The target was a DUF2283 domain-containing protein from Methanosarcina. The site combined hydrophobic strand residues with neighbouring loops rich in charged and polar side chains.

Target sequence: MQKGDRKQMSDFKREINLWNYDAETDILFFRDNRIKYHSSILLGDLIVELDETETPMGMELLNASVNFRISKTVLRNIKKISAEVDISKEEIKVKMKIFVISRNARIEKVSTAFGINDINLQPVQTAMVY

Starting antibody Fv: VH: QVQLQESGPGLVKPSETLSLTCTVSGFSVSSHSWHWVRQAPGKGLEWLGVILRKGKTYYNTPFTSRLTISVDTSKNQFSLKLSSVTAADTAVYYCARLYTQAFDHWGQGTLVTVSS VL: EIVLTQSPDFQSVTPKEKVTITCRASQSVGYYLHWYQQKPDQSPKLLIKHASTLESGIPSRFSGSGSGTDFTLTINSLEAEDAATYYCQQFSGRQWTFGQGTKLEIK

Predicted starting complex, target first:
């Protein structure tokens, strides 16, 4: 009797292949540039870039040193970047992590962003990893 | 067209509960986030709270102990209850829709006076 | 608990003038800054969302700029019907707050 279609659209994993930190503007940006940009959503200091299926494919973070609570100098030396975007029916939550080496220590910093899903984006969870 | 209409008593006695309803036309009340905003006479706008599509609420901090926002899907309405009112709660009360992170539709507003 | 401070509180203006209203946030709100117009005895009306995006149906003489903490609403060549109170509004920390308002009156 029961035959369930498994939805593969609830989890996406993206490999980030382009990132840059500009210390003068304090903007951190990263994306998969193999995917065509379609639209953006704005969550305070964060711009989430979407492809034509409205799935996250990149980000631009303003005030990155403030959001990660770390110096601009250390932000030039990011070793790993990851992000999780959770689009639910009601809310959009983003968790961003960076891994840096500072004074011979490994440091992981986390920043979050939040918004209301007031335009009815389809629920999806997407991971982005550099 | 989306229309929002506030209704409720225009006069409420001190210490009692102010109760207002916003009737939504043009959309299901379950399809958007709905806010209450008020304006005391001669003053600016003050956000009170929101109810989200699945019933989650956030309230402006000074109101967390007195404010309840709820939805009645059968009537396509959402409501405000503000307990223990004083003269400081005299205001025009608006309901509003959040869309693209901004308040794009507002009700006409209803004046509620708190007086003996 | 972000405070939005508008300047000026009040301005008497002549038609055809360029008018500038500012809004300063106590902490960065990024692009979560919107502008509303409220005429006497009317509901607020959305003018500009996300700092600079003009809402559909709003005259092109209105424009907005800024990001982070400092924002500006500009009316290029004021019309008599633009006499109103203008509010900026932000969202952060699951709180929505308004500036105190800027009232424009026609001389």
């Amino acid at each position: 009797m029961q035959k369930g279609d498994r939805k593969q659209m609830s989890d996406f994993k993206r490999e980030i292949n382009l990132w840059n930190y500009d210390a003068e503007t304090d903007i951190l940006f990263f994306r998969d540039n193999r995917i065509k940009y379609h639209s953006s959503i704005l969550l305070g200091d964060l711009i989430v870039e979407l492809d034509e299926t409205e799935t996250p494919m990149g980000m631009e973070l303003l005030n990155a040193s403030v959001n990660f609570r770390i110096s601009k100098t250390v932000l030039r030396n990011i070793k790993k970047i990851s992000a999780e975007v959770d689009i639910s029916k009601e809310e959009i939550k983003v968790k961003m992590k960076i891994f840096v080496i500072s004074r011979n220590a490994r440091i992981e910093k986390v920043s979050t962003a939040f918004g209301i899903n007031d335009i009815n984006l389809q629920p999806v969870q997407t991971a982005m990893v550099y | 067209q989306v229309q929002l209409q506030e209704s409720g008593p225009g006069l409420v006695k001190p210490s009692e509960t102010l109760s207002l309803t916003c009737t939504v036309s043009g959309f299901s009340v379950s399809s958007h986030s709905w806010h209450w905003v008020r304006q005391a006479p001669g003053k600016g706008l003050e956000w009170l709270g929101v109810i989200l599509r699945k019933g989650k609420t956030y309230y402006n901090t000074p109101f967390t102990s007195r404010l309840t926002i709820s939805v009645d899907t059968s009537k396509n309405q959402f409501s405000l209850k503000l307990s223990s009112v004083t003269a400081a709660d005299t205001a025009v009360y608006y309901c509003a829709r959040l869309y693209t992170q901004a308040f794009d539709h507002w009700g006409q507003g209803t004046l509620v006076t708190v007086s003996s | 608990e972000i405070v939005l401070t508008q300047s000026p509180d009040f301005q008497s203006v002549t038609p055809k003038e360029k008018v500038t209203i500012t809004c300063r946030a106590s902490q960065s709100v990024g692009y979560y800054l919107h502008w509303y117009q409220q005429k006497p005895d009317q509901s607020p009306k959305l003018l500009i969302k996300h700092a600079s995006t003009l809402e559909s149906g709003i005259p092109s003489r209105f424009s907005g700029s800024g990001s982070g903490t400092d924002f500006t609403l500009t009316i290029n060549s004021l019309e008599a019907e633009d006499a109103a109170t203008y509010y900026c509004q932000q969202f952060s920390g699951r709180q929505w707050t308004f500036g105190q308002g800027t009232k424009l009156e026609i001389k």

All structures and binding changes came from computational prediction, and none was measured experimentally. Numbering is sequential along each chain. Antibody residues are marked VH or VL, and unmarked residues belong to the target.

## Design 1

VH L52A, VH R53H and VL Y31V together made predicted affinity fall sharply from that of the starting Fv. Originally, VH Leu52 lay against Glu90, Glu91 and Ile116, VH Arg53 hydrogen-bonded to Asn120 and the Lys89 backbone, and VL Tyr31 covered Leu42 and Leu62. The shorter replacements may not have reached these partners, but the variant could not be placed reliably on the target.

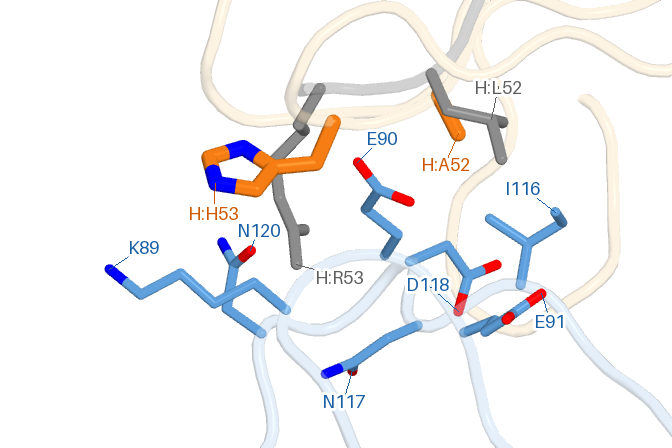
VH R53H and L52A near Lys89, Glu90, Glu91, Ile116 and Asn120, with old side chains gray, new ones orange and target residues blue. The close-ups each come from a single predicted structure, whose polar contacts are dashed; some don't hold up in repeat predictions, and the text doesn't count them.

## Design 2

With VH Y58Q alone, predicted affinity fell steeply. The tyrosine had hydrogen-bonded to Glu91 while resting on Phe114, and no dependable binding mode emerged without it. Glutamine can also donate a hydrogen bond, so the ring's reach and aromatic surface probably mattered.

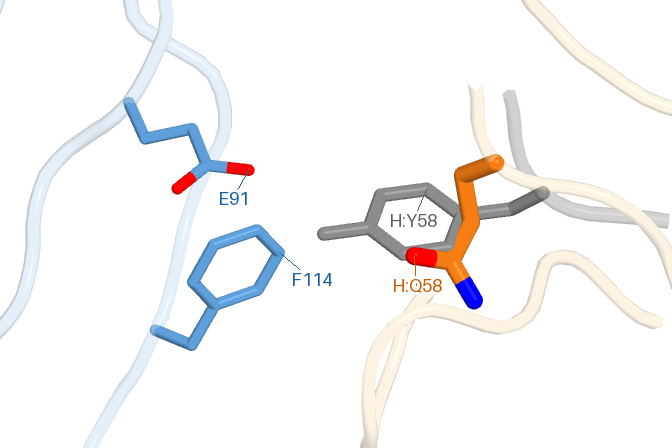
VH Y58Q beside Glu91 and Phe114.

## Design 3

Pairing VH L52W with VH T100V caused a large fall in predicted affinity. The new arrangement was uncertain. VH Thr100 had bonded to Asp118 through its backbone, which valine could also do, whereas tryptophan may have crowded the leucine's space between Glu90, Glu91 and Ile116. Neither mutation was tested alone.

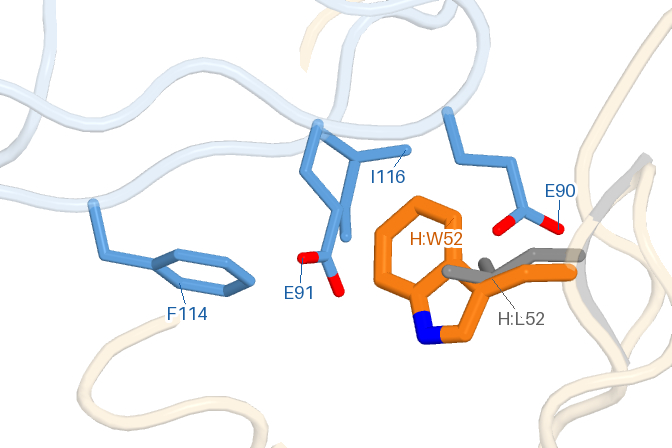
VH L52W overlaid on the parent complex near Glu90, Glu91, Phe114 and Ile116.

## Design 4

VH L98S and VL Y31L were introduced together, and predicted affinity rose. VL Leu31 preserved the tyrosine's contacts with Leu42 and Leu62 and its backbone bond to Gly44, suggesting that an aliphatic side chain sufficed. VH Leu98 had pressed against Ile116 and Asp118, while serine only grazed Asp118.

Removing a hydrophobic group from beside a carboxylate may have helped. Elsewhere, VH Gln101 and VL Phe91 settled against Ile116, and VL Arg94 gained a salt bridge to Glu91. This design became the parent sequence.

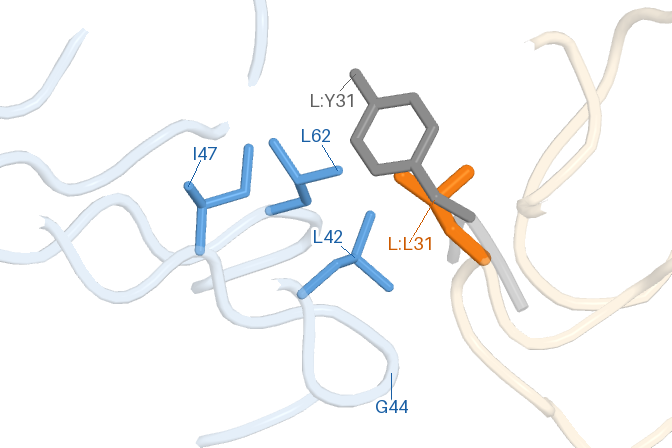
VL Y31L among Leu42, Gly44, Ile47 and Leu62.

## Design 5

VH S33H left predicted affinity about level. Serine had only brushed Ile116 and Asp118, whereas histidine packed against both and hydrogen-bonded to the Glu90 and Asn117 backbones. Lost packing of VH Arg53 on Asn120 and VH Gln101 on Ile116 may have offset those gains. The mutation was not kept.

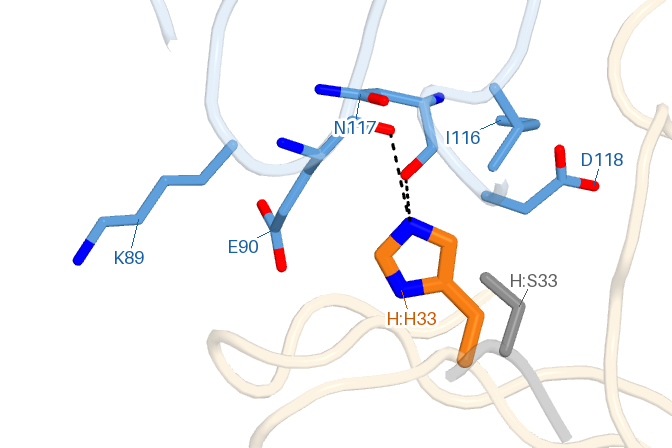
VH S33H near Glu90, Ile116, Asn117 and Asp118.

## Design 6

After VH S31N, S33Y and K54H, predicted affinity fell far below the parent's. The antibody also bound differently in the model. VH Lys54 had contacted Lys89 and Glu90, but histidine instead met Arg31, Tyr37 and Glu49. VH Tyr33 lay on Leu42 and Ile47, and VH Asn31 skimmed Ile27. These contacts apparently substituted poorly for the original arrangement.

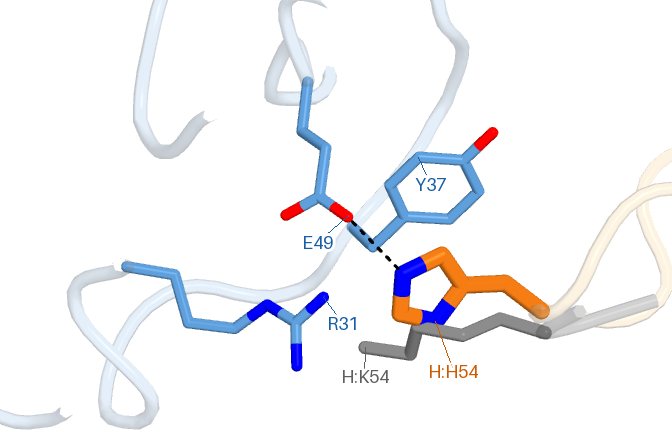
VH K54H with Arg31, Tyr37 and Glu49, the parent antibody superimposed on the variant's pose.

## Design 7

The combination of VH S98H and VL R94Y lowered predicted affinity greatly. Histidine added packing on Ile116 and Asp118, and tyrosine spread along Phe114, Gly115 and Ile116. However, the arginine's salt bridge to Glu91 became a neutral hydrogen bond, VH Tyr99 left Ile119, and VH Gln101 lost its bond to the Ile116 backbone. The new rings may have displaced more useful interactions than they supplied.

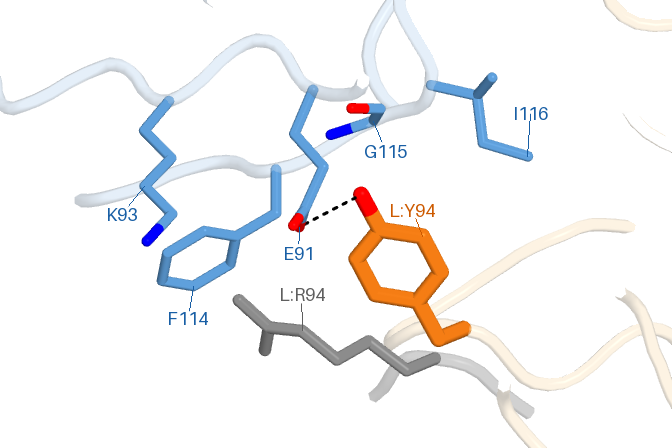
VL R94Y beside Glu91, Lys93, Phe114, Gly115 and Ile116.

## Design 8

VH G55K with VL R94M sent predicted affinity down sharply. No reliable complex was obtained. VH Gly55 had bonded to Glu90 through its backbone, possibly in a turn that suited glycine, and methionine could not replace the salt bridge from VL Arg94 to Glu91. Either mutation could have been responsible.

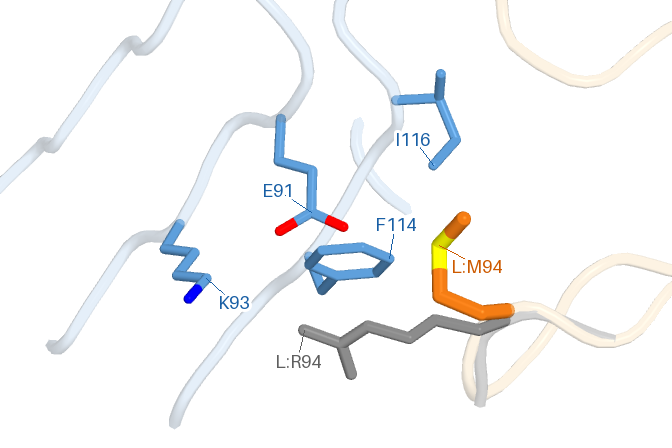
VL R94M overlaid on the parent complex near Glu91, Lys93, Phe114 and Ile116.

## Design 9

VH S31N, VH H32S and VL Y32E jointly raised predicted affinity. Both VH positions remained peripheral, with VH Asn31 near Asn120 and VH Ser32 near Asp118. VL Tyr32 had covered Leu42, Leu43 and Gly44 and bonded to the Phe114 backbone, while glutamate touched Gly44 and bonded to its backbone.

VH Ser98 gained a hydrogen bond to Asp118 and VH Leu52 regained contact with Glu91, although VL Arg94 lost its salt bridge. This mixed exchange did not clearly explain the rise. All three mutations entered the parent sequence.

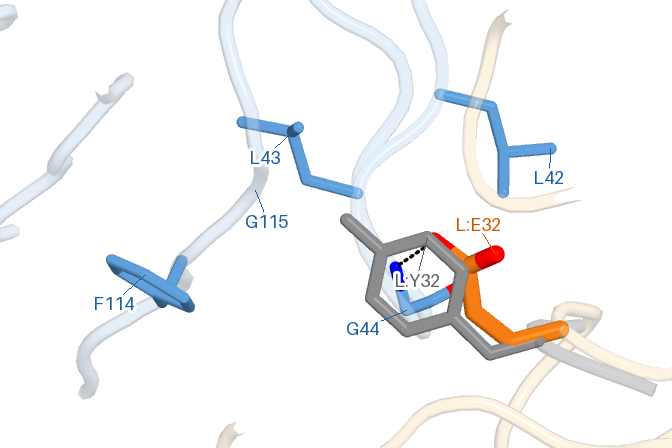
VL Y32E near Leu42, Leu43, Gly44 and Phe114.

## Design 10

With VH S33W and VL H50Y, predicted affinity fell heavily. VH Ser33 had sat at the edge of Ile116 and Asp118, and VL His50 had leaned on Leu42. The larger rings may have been hard to accommodate, but the modelled complex was too uncertain to show this.

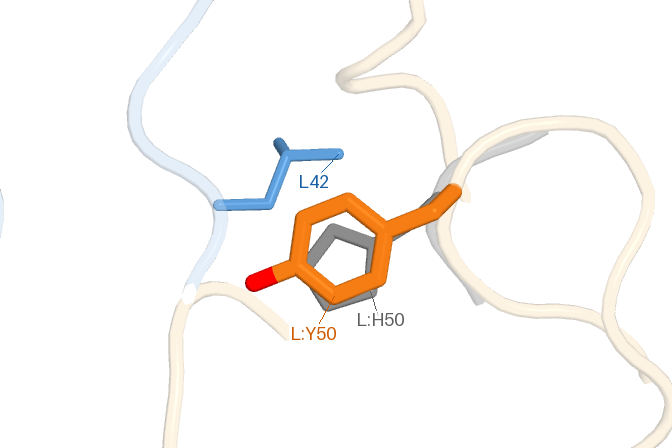
VL H50Y overlaid on the parent complex beside Leu42.

## Design 11

VL G30I, F91L and R94D produced a steep fall in predicted affinity. The variant had no trustworthy placement, leaving only the old contacts as clues. Isoleucine added bulk near Gly44 and Asp45, and leucine removed a ring that had spanned Phe114 to Ile116. Aspartate replaced an arginine resting on Phe114 and may have been repelled by Glu91.

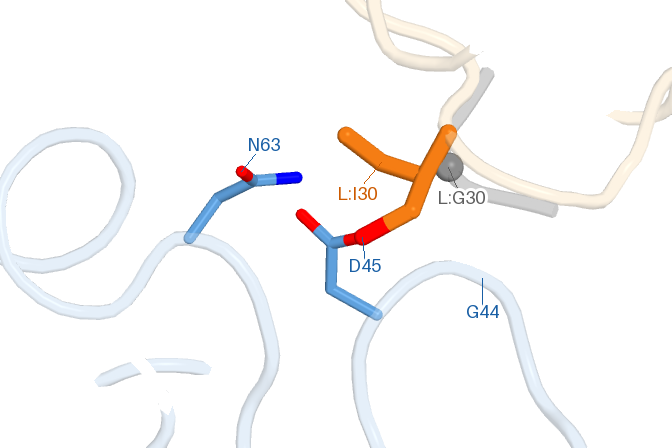
VL G30I near Gly44, Asp45 and Asn63.

## Design 12

When VH G55E was paired with VL G30H, predicted affinity hardly moved. Histidine turned a glancing contact with Gly44 and Asp45 into close packing and a hydrogen bond to Asp45. Meanwhile, VH Glu55 found no stable partner, and VH positions 54 and 55 lost their backbone bonds to Glu90, perhaps through charge repulsion. The effects may have cancelled, and the parent sequence was retained.

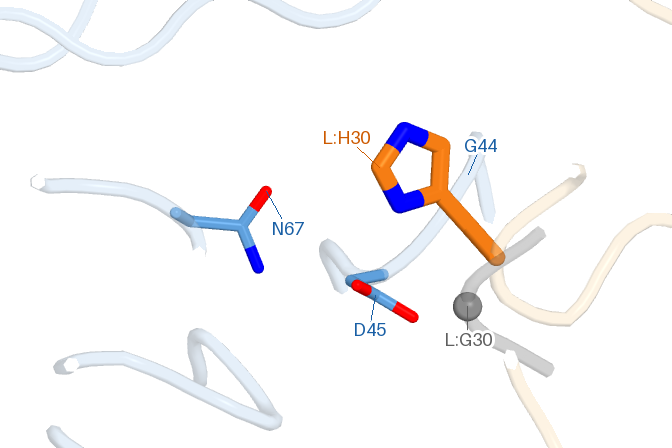
VL G30H with Gly44, Asp45 and Asn67.

## Design 13

VH S33A on its own brought a rise in predicted affinity. Like serine, alanine only brushed Ile116 and Asp118, so its direct contacts offered no explanation. Nearby, VH Ser32 gained a bond to the Asp118 backbone, VH Ser98 packed against Asp118, and VH Thr100 reached Ile119. Dropping the hydroxyl may have let these neighbours sit closer. The mutation was carried forward.

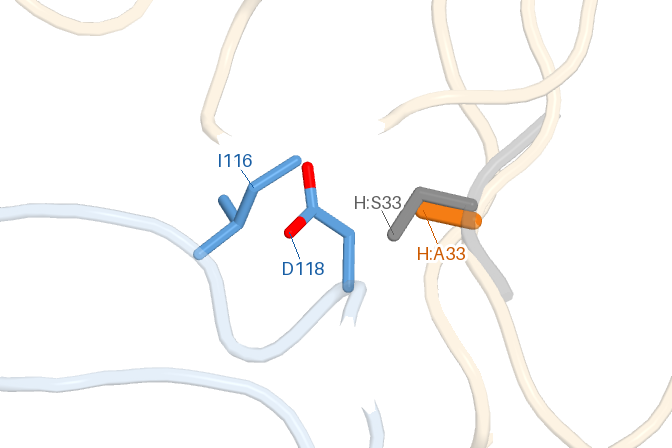
VH S33A beside Ile116 and Asp118.

## Design 14

Following VH K54Y, predicted affinity fell. Tyrosine kept the packing on Lys89 and Glu90 and the backbone bond to Glu90, but VH Arg53 no longer rested on Asn120. Losing a positive charge beside Glu90 may also have contributed. The parent sequence kept its lysine.

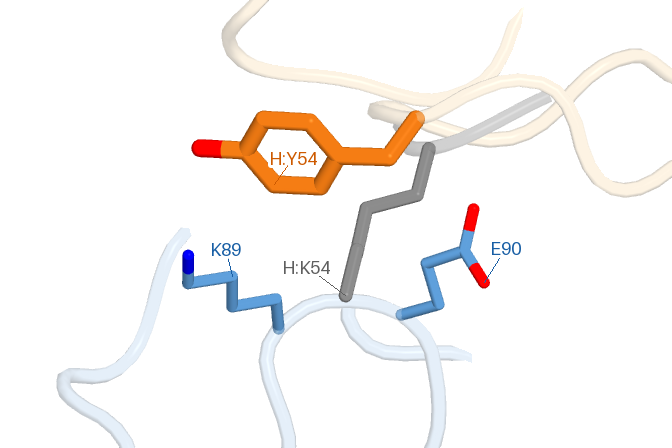
VH K54Y beside Lys89 and Glu90.

## What the predictions favored

Design 13 was the best overall, with predicted affinity far above the start. It carried VH S31N, H32S, S33A and L98S, plus VL Y31L and Y32E.

Final sequence: VH: QVQLQESGPGLVKPSETLSLTCTVSGFSVSNSAWHWVRQAPGKGLEWLGVILRKGKTYYNTPFTSRLTISVDTSKNQFSLKLSSVTAADTAVYYCARSYTQAFDHWGQGTLVTVSS VL: EIVLTQSPDFQSVTPKEKVTITCRASQSVGLELHWYQQKPDQSPKLLIKHASTLESGIPSRFSGSGSGTDFTLTINSLEAEDAATYYCQQFSGRQWTFGQGTKLEIK

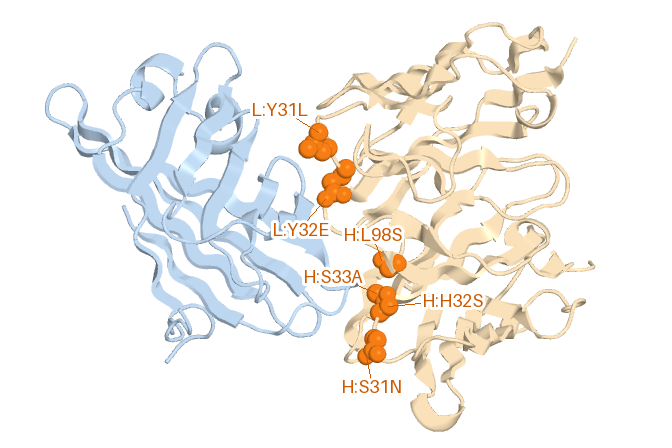
The final complex, with the target pale blue, the antibody pale orange and side chains that differ from the start as orange spheres.

The predictions favored an aromatic hydrogen-bond donor at VH 58, linking Glu91 and Phe114. Around Glu90 and Glu91, the best design had a medium-sized hydrophobe at VH 52, basic residues at VH 53, 54 and 56, and glycine at VH 55. Asp118 was held by the backbone of VH 99 to 101, with small side chains nearby: alanine at VH 33 and serines at VH 32 and 98.

The hydrophobic strands were covered by VL Leu31 and VL His50 at Leu42, and by VL Phe91, VL Arg94 and VL Trp96 along Phe114 to Ile116. VL Glu32 bonded to the Gly44 backbone.

Single mutations argued against glutamine at VH 58 and tyrosine at VH 54. Combined mutations suggested, less certainly, avoiding a much smaller or larger residue at VH 52, tyrosine or tryptophan at VH 33, and replacement of VL Arg94. Extra contacts from larger side chains did not raise predicted affinity when existing ones were lost in exchange.